The target is an IS3 family transposase from Bacillota, possibly a single domain of it.

Target sequence: MESFLPNRRIKKWLTDVTEFKYYEGPEIHKVYLSAILDLYDRRIVSYVISDTNDLNLAFDTFDQAIETEPEVHPLFHSDRGFQYTHQNFYKRIVEAGMTQSMSRVGKCIDNGPMEGFWGMIKREKYYSKKFTSRTELVAMIENYMDYYNNGRYQRKFGMATLFLTKIIRCCECCGVMAPIALDNEHPRI

Starting binder sequence: DPEVERAVARIDRMARRYARRYGAPRPRVEAEIIAEREEGGRSSALLRVTISAPGLPYFSSFVPMSSIARARRLQARVRERFGQQ

Backbone model:
Amino acid sequence: MESFLPNRRIKKWLTDVTEFKYYEGPEIHKVYLSAILDLYDRRIVSYVISDTNDLNLAFDTFDQAIETEPEVHPLFHSDRGFQYTHQNFYKRIVEAGMTQSMSRVGKCIDNGPMEGFWGMIKREKYYSKKFTSRTELVAMIENYMDYYNNGRYQRKFGMATLFLTKIIRCCECCGVMAPIALDNEHPRI
Amino acid sequence: DPEVERAVARIDRMARRYARRYGAPRPRVEAEIIAEREEGGRSSALLRVTISAPGLPYFSSFVPMSSIARARRLQARVRERFGQQ
């Protein structure tokens, strides 16, 4: 790509990990969801679901995003979690031609869009139901990720549907990532 | 078709990485067309590619393809390469 001094926003990816639980009789099991969110188009680039929250969870999520989007070199943003401060994660980012960015300590607003996304999936699909198998929980996560990436109107409006999912209006907290809020007002851009 | 072949190669690398990482030499690999869109008379598609095995981590990526025809070819190539339904 030829470069010049464009008056454009810098492309940015956000990453984070969240926890879900399922219950097999008296046993409580945990599942961790790691994901990468493209802040420019509000799309989930990749995600990994694992029974363990270790370094490989973050590394594998990043590696799959790079394999999916090898030609982008965004600013890569996270909180200061142990996985993201690890030198081998930094090396992956630099070798992919990216710049690493991390939230300031105690500043949730720096990673707010990702935290907002976790809130949406949990409020909409997780808190209202007790999951009793790993398969059931994983299916819920998969269905929500598909729904989020496509929005509610994706089948009939191609670019317009994706554009609606990309026009999440910035508010003072930048927590509104869901395309559904815009659909309720019938906006066109 | 270079776009389809590049996508197959990426999926193959992901499956091989998964196999080495977890000791699962034949993981389940699925490609599902989950959305289609049209823009200016052109259509494109979004696939979810999933790599899994019983009791092991579940990997997914979203792979856009520049046409529905290419997405269907990718889906067929994945089924052929990995024996998927």

All structures here were modeled, so every effect on binding is a prediction rather than a measurement.

## Variant 1: S60D

S60D was predicted to weaken binding and was dropped. Ser60, on the binder's third strand, had paired its backbone with target Tyr47 and packed against that residue. With aspartate, the binder could not be placed reliably. A negative charge may be unwelcome here, near the target's Glu142.

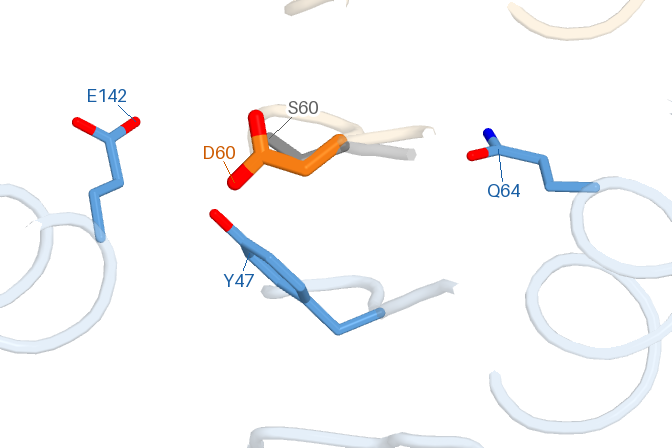
S60D overlaid on the earlier pose near target Tyr47, Gln64 and Glu142, with the old side chain gray, the new one orange and target residues blue. Here and below, any dashes link polar atoms that lie close in one sampled model; only those that persist from model to model count as bonds in the text.

## Variant 2: I34V

I34V came out behind in the prediction, leaving the starting design as the baseline. Ile34, on the binder's first strand, had rested against target Asp146 and made a backbone hydrogen bond to Asn150. The variant had no dependable pose. Valine is one carbon smaller and may not reach far enough to preserve the packing.

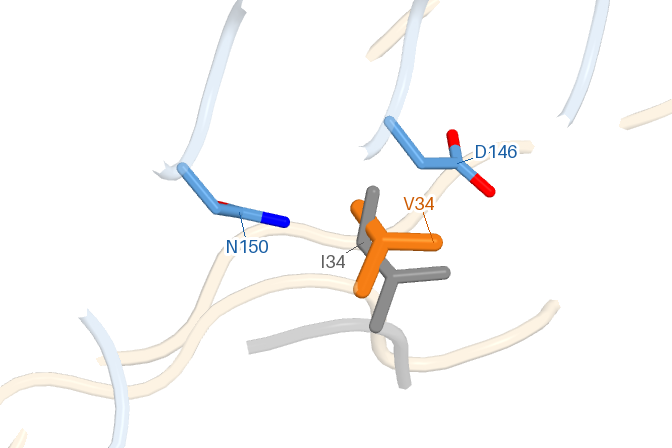
I34V overlaid on the earlier pose, beside target Asp146 and Asn150.

## Variant 3: R37W/R48I

R37W/R48I was expected to hurt and was not kept. Binder Arg37, on the first strand, had only grazed target Leu162. Binder Arg48, on the second, had formed a salt bridge with target Asp146 and a hydrogen bond to the Glu142 backbone. Isoleucine can do neither, a plausible cost, but the variant's pose was uncertain and neither substitution was tested alone.

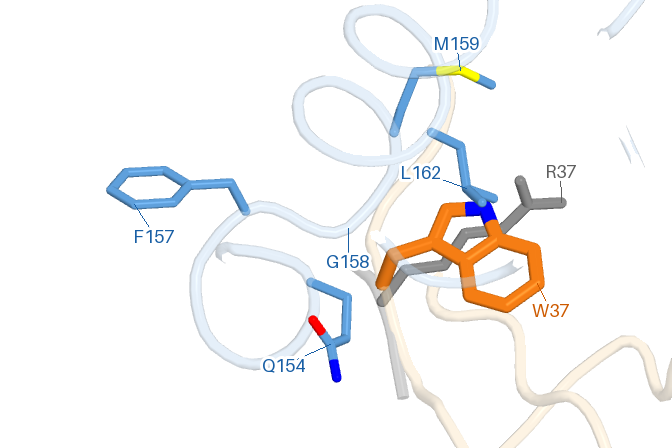
R37W overlaid on the earlier pose, near target Gln154, Phe157 and Leu162.

## Variant 4: S61N

S61N was predicted to strengthen binding greatly and became the baseline. On the binder's third strand, Ser61 had hydrogen-bonded only to target Thr68. Asparagine kept that bond, added bonds to target Ser46 and Gln64, and packed against Gln64. Its longer amide, both donor and acceptor, probably linked the target's strand and helix more fully. Elsewhere, binder Arg48 gained a salt bridge to target Glu142, while binder Arg17 lost one to Asp63.

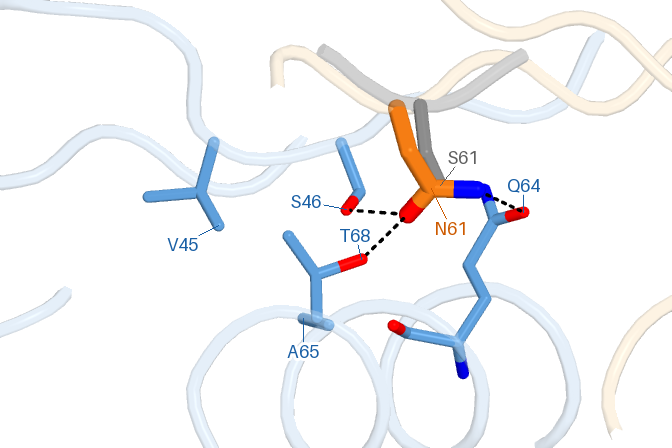
S61N among target Ser46, Gln64 and Thr68.

## Variant 5: Y58R/S60V

Y58R/S60V came out ahead in the prediction, and both substitutions were carried forward. On the binder's third strand, Arg58 kept the backbone pairing with target Ile49. It gave up tyrosine's packing on target Tyr47 and Ile49 but turned a hydrogen bond to Glu142 into a salt bridge, as binder Arg48 lost its own bridge there. Binder Val60 contacted target Tyr47 much as serine had. Charge pairing and valine's preference for strands could both have contributed.

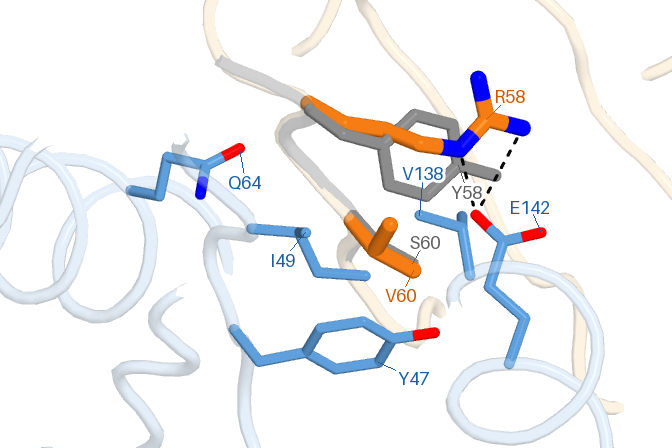
Y58R/S60V beside target Tyr47, Ile49 and Glu142.

## Variant 6: D12E/R37S/V60S

D12E/R37S/V60S left predicted binding about level, so the baseline stayed. Binder position 12, in the first helix, made no lasting contact either way. Binder Arg37 had by now been packing on target Tyr153, Gln154 and Phe157 and bonding to their backbones; serine kept only the Tyr153 packing. Binder Ser60 retained its Tyr47 contacts and added a backbone bond to target Gln64, and binder Arg48 regained its bridge to Glu142. Gains may have offset losses.

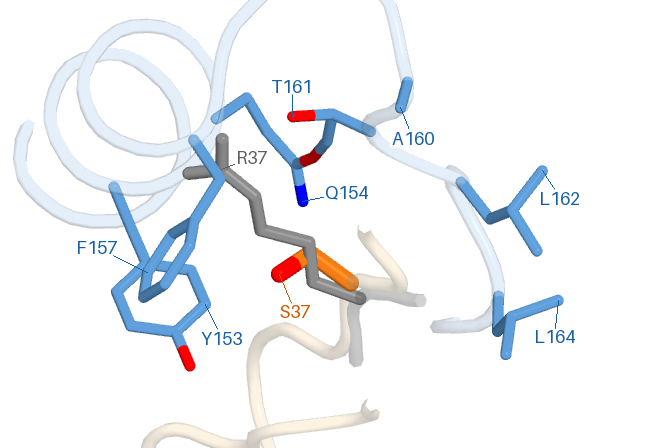
R37S near target Tyr153, Gln154 and Phe157.

## Variant 7: R21Q/E36G

R21Q/E36G made little difference in the prediction and was set aside. Arg21, in the binder's first helix, had contacted target Asn56 and formed salt bridges with Asp60 and Asp63, but also lay near the like-charged Arg92. Glutamine made just a hydrogen bond to Asp60, so relief from repulsion may have balanced the lost bridges. On the binder's first strand, Gly36 gave up only a faint contact with target Gln154.

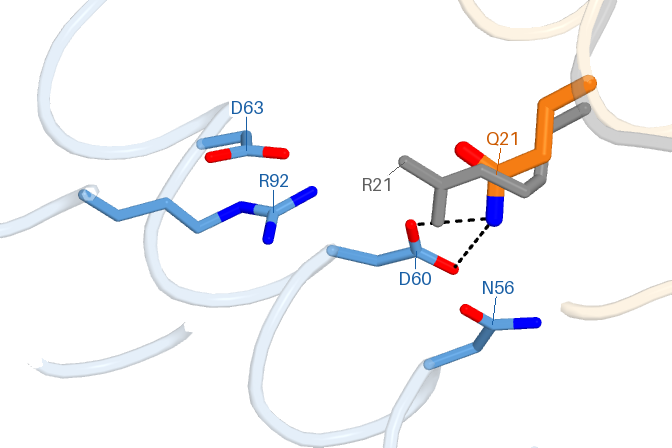
R21Q with target Asn56, Asp60, Asp63 and Arg92.

## Variant 8: R21L/R48H/N61D

R21L/R48H/N61D was predicted to destabilize the complex severely and was discarded. No credible pose emerged. In the binder, Leu21 could not replace arginine's polar bonds to target Asn56, Asp60 and Asp63. His48, shorter and mostly neutral, was a poor substitute in the salt bridge to target Asp146. Asp61 lacked the donor group that asparagine could offer target Gln64 and Thr68. Any of these might have caused the decline.

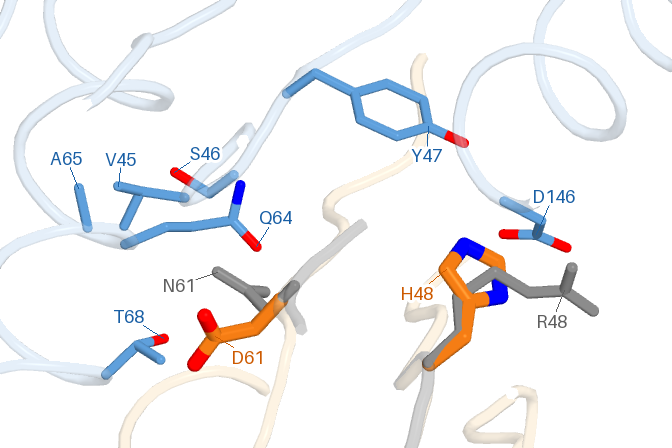
N61D and R48H overlaid on the earlier pose, with target Gln64, Thr68 and Asp146.

## Variant 9: F59L

F59L was predicted to leave binding essentially unchanged and was not adopted. On the binder's third strand, leucine packed against target Val48, Asp60 and Gln64, just as phenylalanine had. This site seemed to accept a sizable hydrophobic side chain without requiring an aromatic ring.

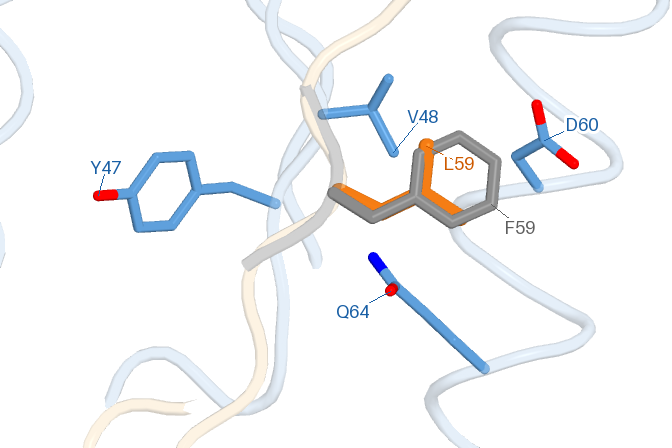
F59L against target Val48, Asp60 and Gln64.

## Variant 10: A35G/N61T/P64K

A35G/N61T/P64K was predicted to stabilize the complex and became the baseline. Binder Thr61 kept asparagine's hydrogen bond to target Thr68 and its packing on Gln64, while exchanging the Gln64 bond for bonds to Ser46 and the Val45 backbone. Further along that strand, Lys64 packed on target Tyr153, where proline had made no steady contact. On the binder's first strand, Gly35 loosened alanine's packing on target Asn150 and Tyr153, while binder Ser44 gained a backbone bond to Tyr153. Threonine suits strands and removing proline frees the backbone, but the credit could not be divided.

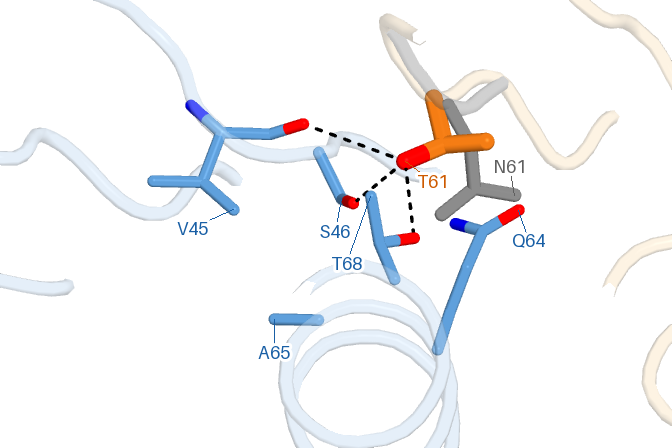
N61T among target Val45, Ser46, Gln64 and Thr68.

## Variant 11: L46K/F59L

With L46K/F59L the prediction scarcely moved, and the baseline was retained. Leu46, on the binder's second strand, had packed on target Asn149 and Tyr153. Lysine traded this for a hydrogen bond to the Asn149 backbone, apparently an even exchange. Binder Leu59 again reproduced phenylalanine's contacts.

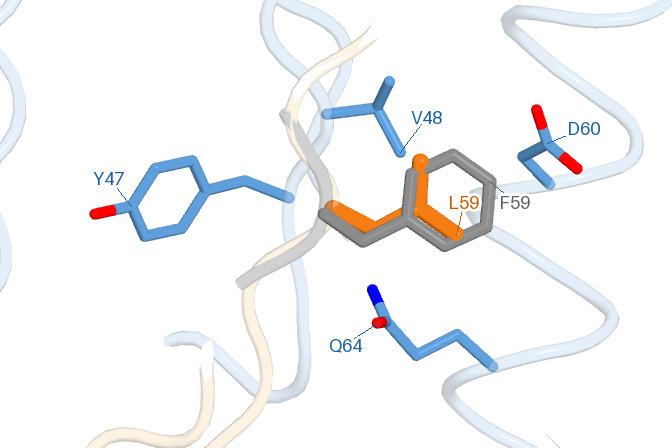
F59L beside target Tyr47, Val48, Asp60 and Gln64.

## Variant 12: R13Y/R37M/F59D

R13Y/R37M/F59D fell far behind in the prediction and was not carried forward. Its position on the target was unresolved. Binder Tyr13, in the first helix, could not sustain arginine's salt bridge with target Glu67, nor could the binder's Met37 side chain hydrogen-bond to the Tyr153 backbone. Binder Asp59 put a charge where phenylalanine had packed on target Val48 and Asp60. This variant alone could not separate those costs.

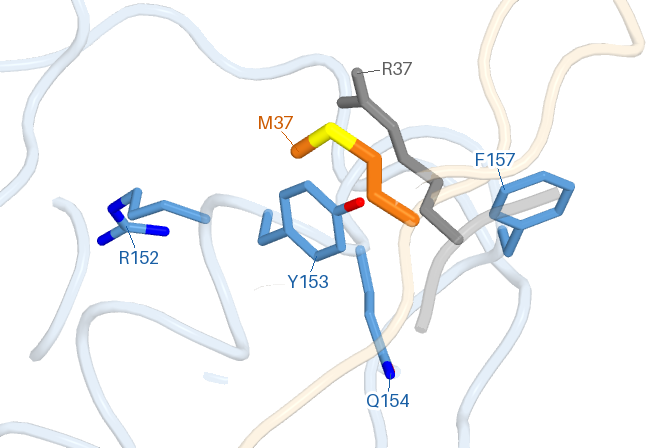
R37M overlaid on the earlier pose, near target Tyr153, Gln154 and Phe157.

## Variant 13: L46M

L46M was expected neither to help nor to hurt appreciably, and leucine stayed. Binder Met46 still packed on target Tyr153 but no longer on Asn149, and the backbone bonds from binder Ile34 to target Asn150 and binder Ser44 to Tyr153 disappeared. The contacts did not explain why these losses cost so little.

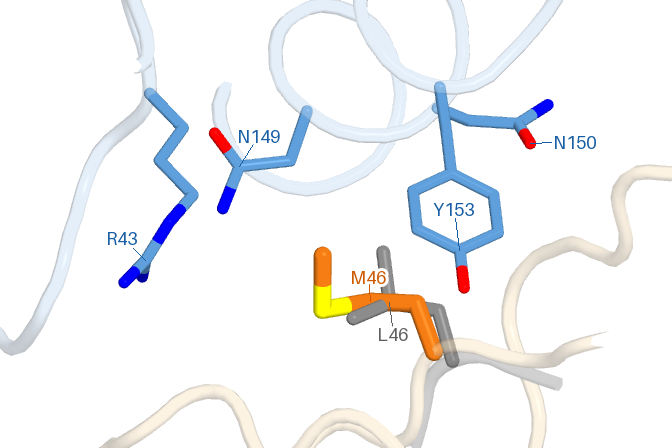
L46M beside target Asn149 and Tyr153.

## Variant 14: F59D

F59D alone was predicted to weaken binding sharply and was dropped. The binder no longer settled into a trustworthy pose. Aspartate probably removed hydrophobic cover from target Val48 while repelling target Asp60, problems that leucine had avoided. This substitution could by itself account for the decline of variant 12, though that did not show its companions to be harmless.

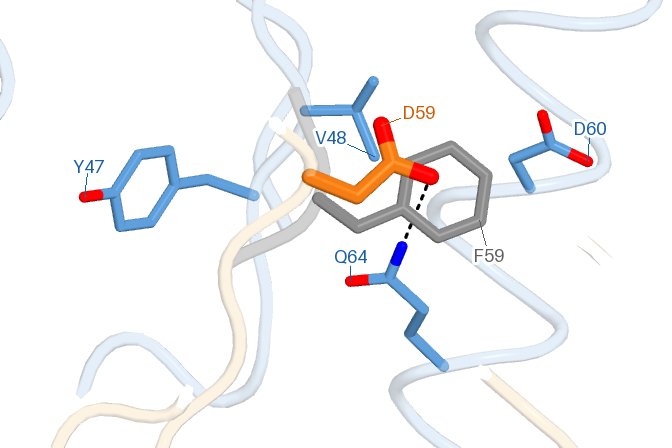
F59D overlaid on the earlier pose, by target Val48, Asp60 and Gln64.

## Variant 15: I34V/R37S/E38R

I34V/R37S/E38R was expected to hurt considerably, so the baseline stood. The binder shifted, and along its first strand Val34 made a backbone bond to target Gln154 in place of isoleucine's contacts with Asp146 and Asn150. Binder Ser37 packed on target Phe157 instead of Tyr153, and position 38 remained without a stable partner. I34V was a likely contributor, since it had fared poorly alone, whereas R37S had appeared in a neutral variant.

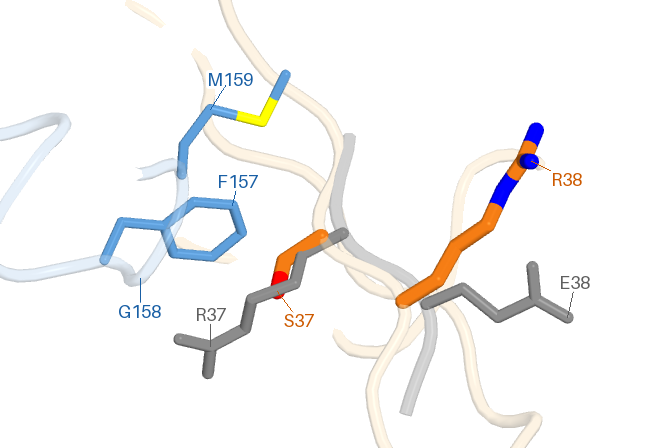
R37S/E38R near target Phe157, Gly158 and Met159, with the old binder overlaid on the new pose.

## Variant 16: F62I

F62I was predicted to destabilize the complex substantially and was not kept. Phe62, on the binder's third strand, had nestled among target Ile44, Tyr47, Met145 and Asn149 and paired its backbone with Val45. The pose moved, leaving isoleucine packed only on target Tyr153. Hydrophobicity alone seemed insufficient: a branched side chain probably could not fill the space as the flat ring had.

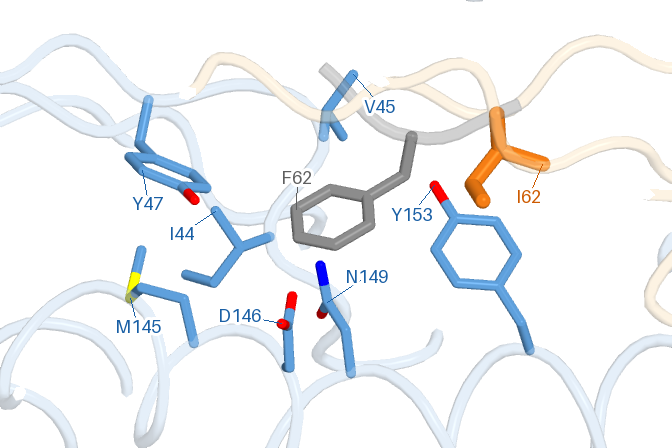
F62I with target Ile44, Val45, Tyr47, Met145, Asn149 and Tyr153.

## The resulting design

The best design overall was variant 10, carrying A35G/Y58R/S60V/S61T/P64K relative to the start. It came out far ahead of the starting design in the prediction, with a confidently modeled interface.

Final binder sequence: DPEVERAVARIDRMARRYARRYGAPRPRVEAEIIGEREEGGRSSALLRVTISAPGLPRFVTFVKMSSIARARRLQARVRERFGQQ

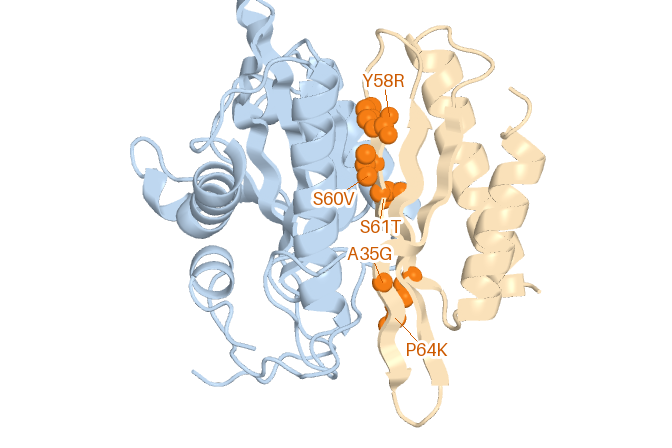
The whole final complex, with the target pale blue, the binder pale orange and side chains that differ from the start as orange spheres.

The predictions favored a binder whose third strand paired with the target's Val45, Tyr47 and Ile49. Along that binder strand, they favored phenylalanine at 62, phenylalanine or leucine at 59, and a small uncharged residue, serine or valine, at 60. Position 61 suited a neutral hydrogen-bonding side chain, asparagine or threonine, between the target's strand and helix.

Around this core, the favored design held binder Ile34 against target Asp146, and matched target Glu142 and Asp146 with binder Arg58 and Arg48, although neither arginine was tested alone. Binder position 46 accepted some variety, as did 21 and 37 in certain combinations. The clearest things to avoid, according to the predictions, were aspartate at binder positions 59 or 60, valine at 34, and isoleucine in place of the ring at 62.